# Shaping a nanobody against MliC

The target is MliC from Rhodobacterales, a membrane-bound inhibitor of c-type lysozyme. The site is a face of β-strands and adjoining loops, with a hydrophobic patch beside a more polar stretch.

Target sequence: MKKIALLLAFLPAAAFAEERVFECDAPDAEHPEMAAKLVKYDGQQKGHITIGDIDKDVDVFPGLDTLTYLYIGDGYTLHYNVHPEKGTFDYSASGSKSGWGKGACREITGQ

Starting nanobody: EVQLVESGGGLVQPGGSLTLSCAASGFTFSNYLMAWYRQAPGKKRELVAGINIDGYILYADSVKGRFTISRDNAKNSVYLQMNSLRAEDTAVYYCAAFPQDYEDYSEPLDYWGQGTLVTVSS

In silico complex, binder last:
Amino acid sequence: MKKIALLLAFLPAAAFAEERVFECDAPDAEHPEMAAKLVKYDGQQKGHITIGDIDKDVDVFPGLDTLTYLYIGDGYTLHYNVHPEKGTFDYSASGSKSGWGKGACREITGQ
Amino acid sequence: EVQLVESGGGLVQPGGSLTLSCAASGFTFSNYLMAWYRQAPGKKRELVAGINIDGYILYADSVKGRFTISRDNAKNSVYLQMNSLRAEDTAVYYCAAFPQDYEDYSEPLDYWGQGTLVTVSS
């Protein structure tokens, strides 16, 4: 009878947490600037990257087990592929800045 | 040897249509996200449209409803159908390939074509 608190427990819908957040480790100790915070906005093909000095909204390609963040810098391109189920990422940069790497990338679940 | 070769650019009137093609060789096309970028004089290169290895599609807001991207993995080709063209669509259009879900020993490399000019002029 007083179990209605369990049935009437109105949880804030997960829909109000309107983003997915990924924290990717630097691929090695020599490239700490390649550590990344990557955000995907729910219901949009947009997100946000924080990578070294870059702090920008970007286009994000969704996929079945991959999110691809594409950034055009001054004379270079940079992309990150996040693999949420594997807990990994890879990145590549081409042009005036170049390099590639891979590492661990964790989805940060809200509490 | 990797090549991305764009074709189909040209001069067109406002409201007209063009189809761009990009033929790829020298890599495993089905493992790459394919995209079209454009660059107008004095502006930064911008994404126009992309299609990933799973067929998910993204368009820039400025082209939604007017442009359609498609890919044919059997022909190693990506296409951009451009309808209702406007003067602001005048640019060099570039085909690009970005490795997606890459796991082997090879370095992941981005590839770019040489570009094809689209001029929209009355």
């Amino acid at each position: 009878m007083k179990k209605i608190a369990l049935l009437l427990a109105f949880l804030p819908a997960a829909a109000f947490a309107e983003e997915r957040v990924f924290e990717c480790d630097a691929p090695d100790a020599e490239h700490p600037e390649m550590a990344a915070k990557l955000v995907k906005y729910d219901g949009q093909q947009k997100g946000h990257i924080t990578i070294g000095d870059i702090d920008k909204d970007v286009d994000v390609f969704p996929g079945l087990d991959t999110l691809t963040y594409l950034y055009i810098g001054d004379g270079y391109t940079l992309h990150y592929n996040v693999h949420p189920e594997k807990g990994t990422f890879d990145y590549s940069a081409s042009g005036s800045k170049s390099g590639w790497g891979k590492g661990a990338c964790r989805e940060i679940t809200g509490q | 040897e990797v090549q991305l070769v764009e074709s189909g650019g040209g001069l067109v009137q406002p409201g007209g249509s063009l189809t761009l093609s990009c033929a790829a060789s020298g890599f495993t096309f089905s493992n790459y996200l394919m995209a079209w970028y454009r660059q107008a004089p004095g502006k930064k290169r911008e994404l126009v449209a992309g299609i990933n290895i799973d067929g998910y599609i993204l368009y820039a807001d400025s082209v939604k409803g007017r442009f359609t991207i498609s890919r044919d993995n059997a022909k190693n080709s990506v296409y951009l159908q451009m309808n209702s063209l406007r003067a602001e669509d005048t640019a060099v259009y570039y085909c690009a390939a970005f490795p997606q879900d890459y796991e082997d020993y090879s370095e992941p490399l981005d590839y770019w074509g040489q570009g094809t000019l689209v001029t929209v002029s009355s």

Every structure and binding outcome here comes from computation, and none has been measured. Each variant is built from, and compared with, the best design so far, called the working design. Numbering runs sequentially along each chain, not by an antibody scheme. Substitutions are always in the nanobody, and target residues are marked as such.

## The CDR loops across the site

What does N52→V/D101→Y/E103→W do? N52 in CDR2 hydrogen-bonds to the backbone of target P62. In CDR3, D101 and E103 form salt bridges with target K86, and D101 also bonds to target H83.

Prediction: The calculation disfavors it. V52 rests on target F61, while neither aromatic finds a lasting partner. The lost polar pairings probably outweigh the new packing.

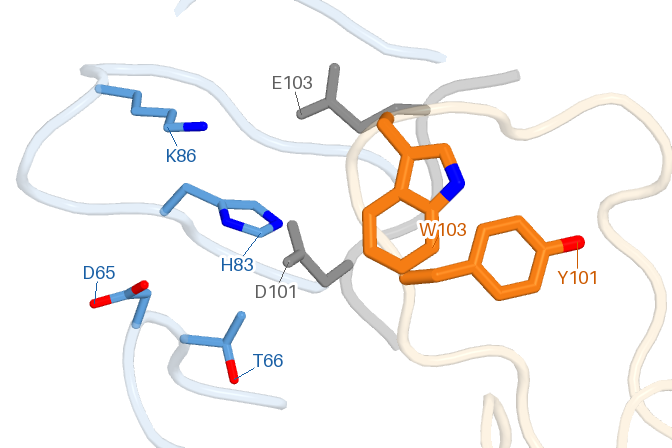
D101→Y/E103→W, with old side chains gray, new ones orange, and target residues including H83 and K86 blue. These views use one predicted model apiece and draw its polar contacts as dashes; a bond that most other predictions lack is treated as absent in the text.

How does L33→W/P99→Y fare? L33 in CDR1 lies against target F61 and T68, and the P99 backbone in CDR3 bonds to target H79 and N81.

Prediction: Predicted binding is greatly reduced, and the nanobody cannot be placed reliably. One or both rings may be too bulky.

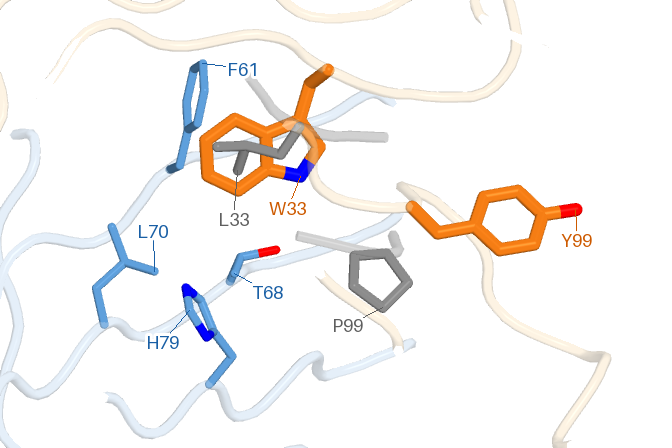
L33→W/P99→Y with target F61, T68, L70 and H79.

What about I57→V/L58→P in CDR2? The I57 backbone bonds to target Q45, and L58 covers target Q45, D59 and F61.

Prediction: The pair is expected to reduce affinity. The backbone bond disappears and P58 no longer reaches target D59, perhaps because proline constrains the local backbone.

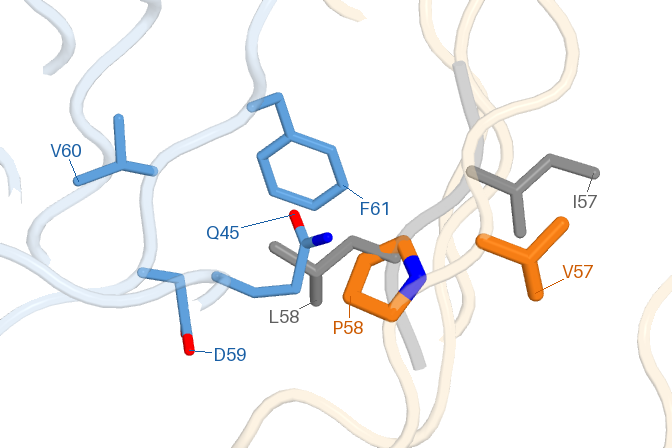
I57→V/L58→P with target Q45, D59 and F61.

What follows from F98→L/E103→Q/E107→D in CDR3? F98 sits on target L70 and H79, E103 pairs with target K86, and E107 leans on target W100.

Prediction: This is computed to be highly unfavorable. The nanobody docks differently, with L98 against target Q45, F61 and P62, and Q103 and D107 disengaged. The ring or the salt bridge may help set the original orientation.

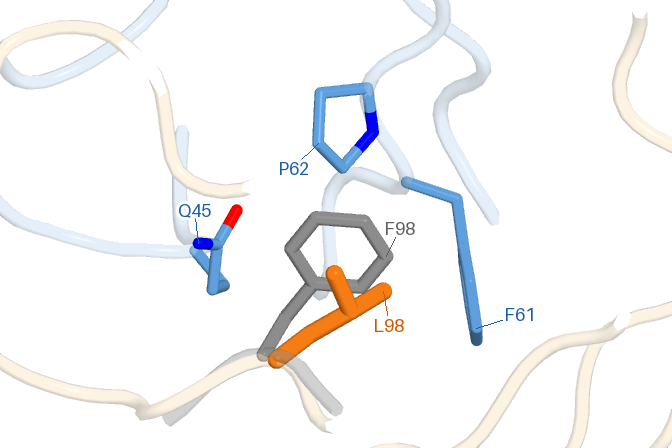
F98→L with target Q45, F61 and P62, the two designs superimposed.

How does CDR2 respond to D54→L/L58→W? D54 bonds to the backbone of target L64, and L58 touches target Q45, D59 and F61.

Prediction: The variant is predicted to diminish binding. L54 lies on target G63 and L64, and W58 hydrogen-bonds to target D59. These and other gains apparently fail to repay the bonds lost by D54 and I57.

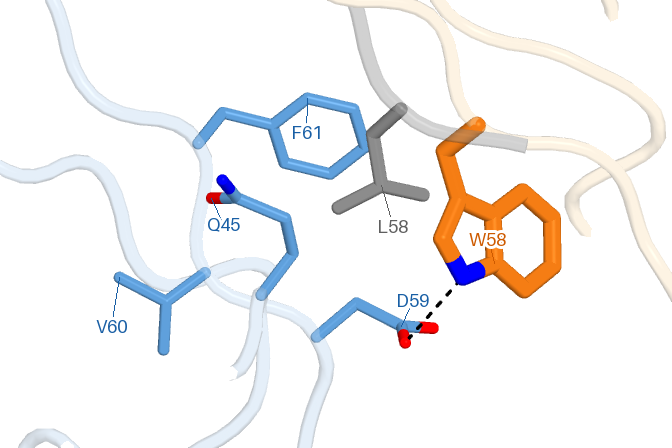
L58→W with target Q45, D59 and F61.

## CDR3 and the polar strands

What happens with Y102→N/D110→N? Y102 only grazes target D90, while D110 bonds to target T77 and H79 and rests against target S94.

Prediction: Predicted binding is improved, and this becomes the working design. N102 settles against target D90, and N110 adds a bond to target S94. Neutral amides both donate and accept hydrogen bonds, which may suit these strands, though neither substitution can be credited alone.

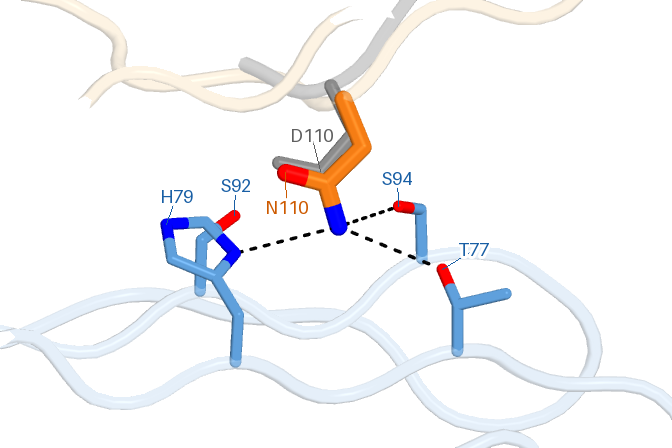
D110→N with target T77, H79, S92 and S94.

Where does E107→R/N110→Q lead? E107 now has no stable partner, and N110 bonds to target T77, H79 and S94.

Prediction: The pair is expected to enhance affinity and is carried forward. R107 is also unengaged, but Q110 bonds to the backbones of target T77 and S92 and the side chains of target S92 and S94. The longer amide plausibly reaches the strands better, though contacts also shift elsewhere in CDR3.

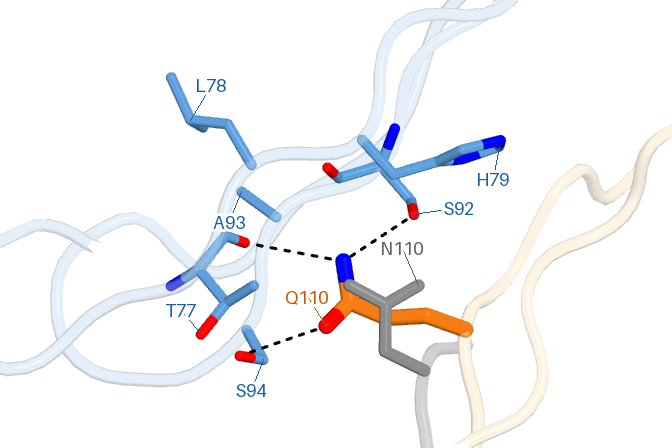
N110→Q with target T77, H79, S92 and S94.

## CDR2 and the middle of CDR3

What is the effect of I51→L/Y56→V/S106→V? I51 brushes target F61, Y56 lies on target P62, and S106 skims target W100 and K102.

Prediction: The calculation favors it, and all three substitutions join the working design. L51 and V56 keep their predecessors' contacts, while the V106 backbone bonds to target K102. Branched valine may steady CDR3, but its contribution is not isolated.

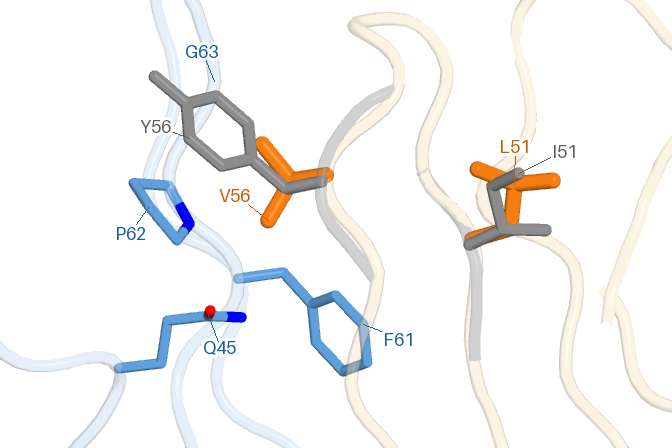
I51→L/Y56→V with target F61, P62 and G63.

And L51→I/N102→P/V106→S? L51 brushes target F61, N102 now bonds to target H83 and D90, and the V106 backbone holds target K102.

Prediction: This is predicted to diminish binding sharply. I51 changes little, but P102 and S106 make only glancing contact. Proline has no amide side chain to offer, and the lost hydrogen bonds are a likely cause.

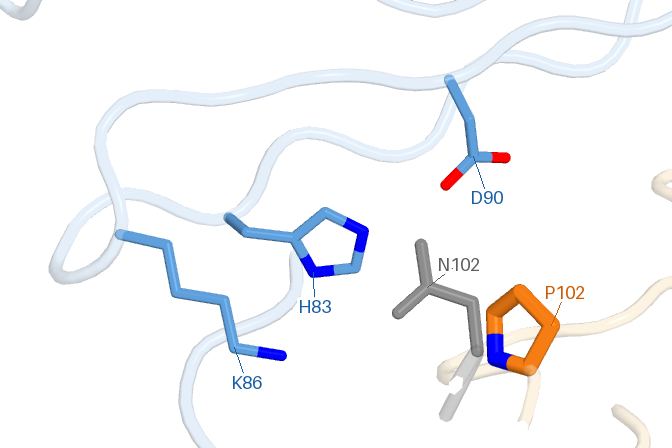
N102→P with target H83, K86 and D90.

What comes of L58→D/Q100→Y/E103→R? L58 rests on target D59 and F61, Q100 bonds to target T66 and N81, and E103 pairs with target K86.

Prediction: The variant is strongly disfavored by the calculation, which finds no dependable complex. Like charges may repel, with D58 near target D59 and R103 near target K86.

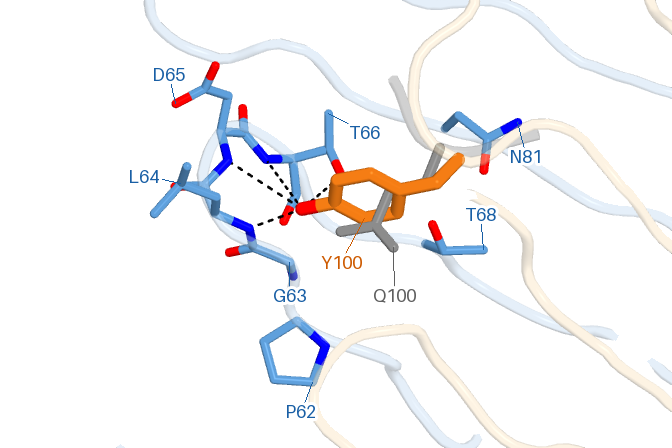
Q100→Y with target T66, T68 and N81.

How does N52→I/I57→M/Y105→R compare? N52 bonds to the backbone of target P62, the I57 backbone bonds to target Q45, and Y105 grazes target K102.

Prediction: Predicted binding is much reduced. I52 presses on target F61 and P62, M57 disengages, and R105 stays peripheral. D54 also loses its bond to target L64, suggesting that packing cannot replace CDR2's hydrogen bonds.

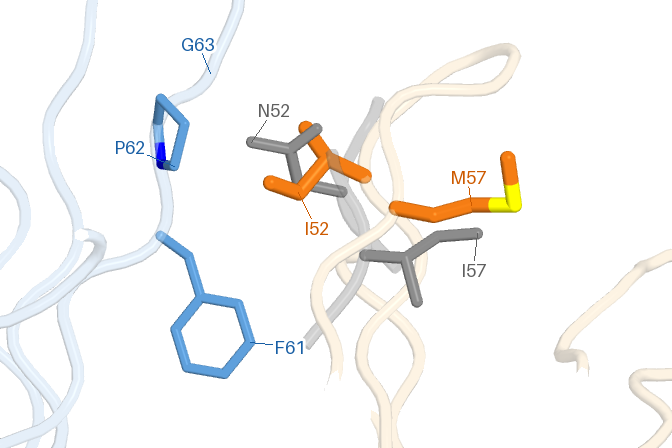
N52→I/I57→M with target F61, P62 and G63.

## The end of CDR3 and the flanks of the site

What does L109→Y/Q110→E bring? L109 lies against target W100, and Q110 bonds to target T77 and S92.

Prediction: It is computed to be unfavorable. Y109 leaves target W100, and E110 bonds to target T77 and S94 but not target S92. One possible reason is that charged glutamate cannot donate hydrogen bonds to backbone carbonyls.

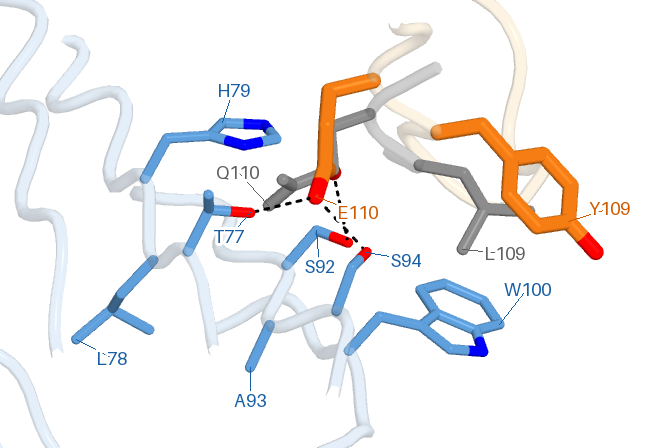
L109→Y/Q110→E with target T77, S92, S94 and W100.

What about L58→K/Q110→H? L58 covers target D59 and F61, while Q110 links target T77 and S92.

Prediction: The pair is expected to reduce affinity substantially. K58 forms a salt bridge with target D59, and H110 bonds to target T77, H79 and S94. These contacts explain the result poorly, although the bonds from position 110 to target S92 are again missing.

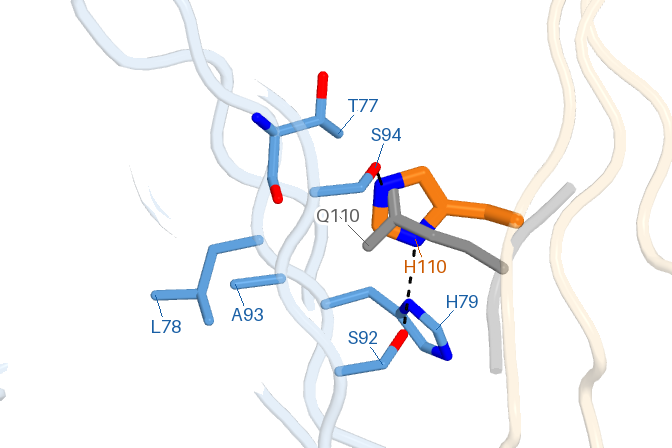
Q110→H with target T77, H79, S92 and S94.

How does V56→L/E103→L/R107→K perform? V56 touches target P62, E103 pairs with target K86, and R107 now rests on target W100.

Prediction: The calculation heavily disfavors it. L56 and K107 keep those partners, while L103 trades the salt bridge for a backbone bond to target K102. The missing charge pair is a plausible cause.

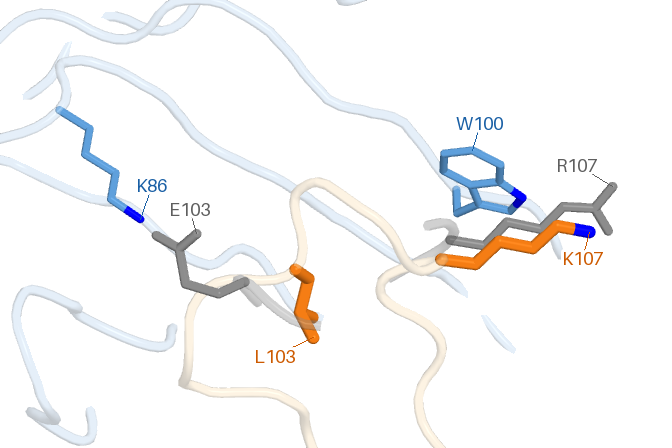
E103→L/R107→K with target K86 and W100.

## The center of the interface

What results from P99→H/Q100→E/V106→E? P99 sits on target H79, Q100 bonds to target T66 and N81, and the V106 backbone holds target K102.

Prediction: Predicted binding is severely reduced, with no trustworthy docking. Losing proline's rigidity or burying an acid could unsettle CDR3.

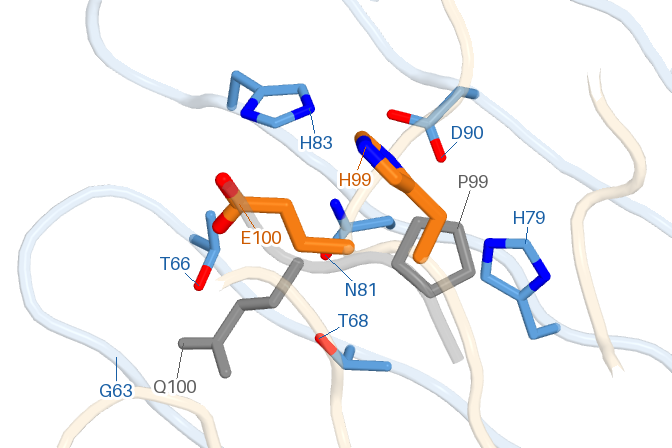
P99→H/Q100→E overlaid on the working design, with target T66, H79 and N81.

What does G50→K/F98→I do? G50 in CDR2 lies just within reach of target F61, and F98 spans target L70, T77 and H79.

Prediction: It is computed to be very unfavorable, leaving the nanobody's position uncertain. Lysine may not fit in glycine's space, and isoleucine may cover less surface than the ring.

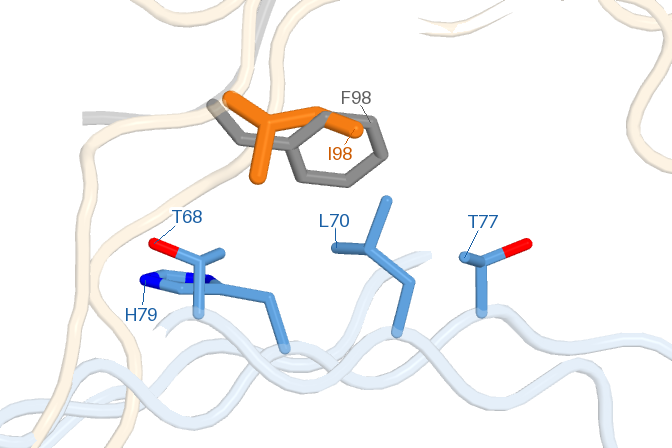
F98→I overlaid on the working design, with target L70, T77 and H79.

How does L33→Y/V56→Y/L58→Q fare? L33 touches target F61 and T68, V56 meets target P62, and L58 covers target D59 and F61.

Prediction: It is predicted to diminish binding greatly, and no convincing complex emerges. Earlier designs accommodate Y56, so suspicion falls on replacing the leucines around target F61.

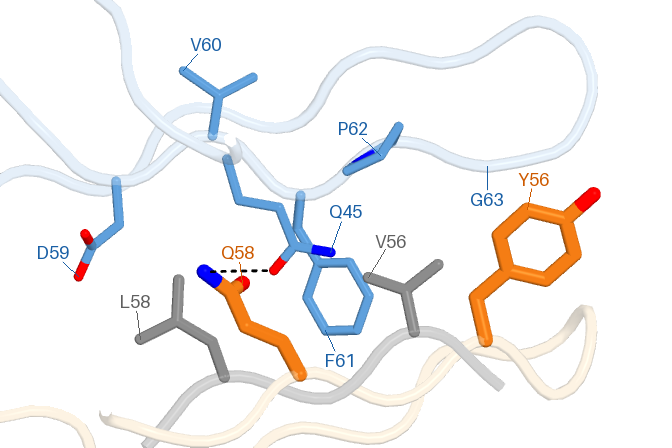
V56→Y/L58→Q with target D59, F61 and P62.

## The interface as a whole

The best design carries I51→L/Y56→V/Y102→N/S106→V/E107→R/D110→Q, and its predicted binding is greatly improved over the start.

Final nanobody: EVQLVESGGGLVQPGGSLTLSCAASGFTFSNYLMAWYRQAPGKKRELVAGLNIDGVILYADSVKGRFTISRDNAKNSVYLQMNSLRAEDTAVYYCAAFPQDNEDYVRPLQYWGQGTLVTVSS

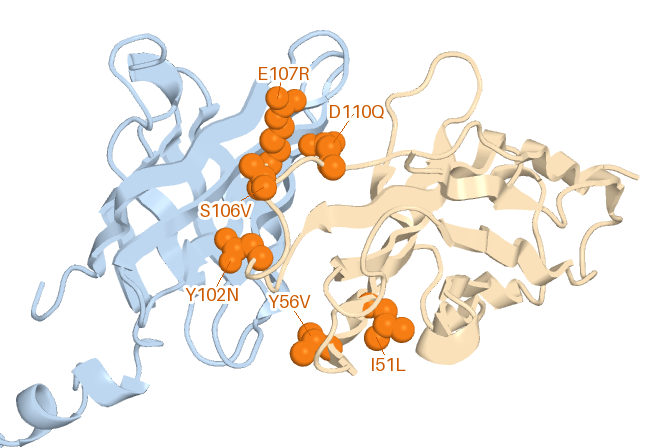
The final complex, with the target pale blue, the nanobody pale orange and side chains that differ from the start as orange spheres.

On the hydrophobic patch, the predictions favor leucines at nanobody positions 33 and 58 around target F61, with F98 and P99 over target H79. Beside them, they favor short polar N52 and D54, which bond to the backbone of target P62 and L64.

Across the polar strands, they favor neutral amides: N102 for target H83 and D90, and Q110 for target T77 and S92. They also favor acidic E103 opposite target K86, V106 with its backbone against target K102, and L109 on target W100.

Because substitutions come in groups, each preference is an inference. With that caution, the predictions argue against bulky residues at 33, 50 or 99, hydrophobic replacements at 52 or 54, and giving up L58, the F98 ring, the E103 charge or the amides at 102 and 110.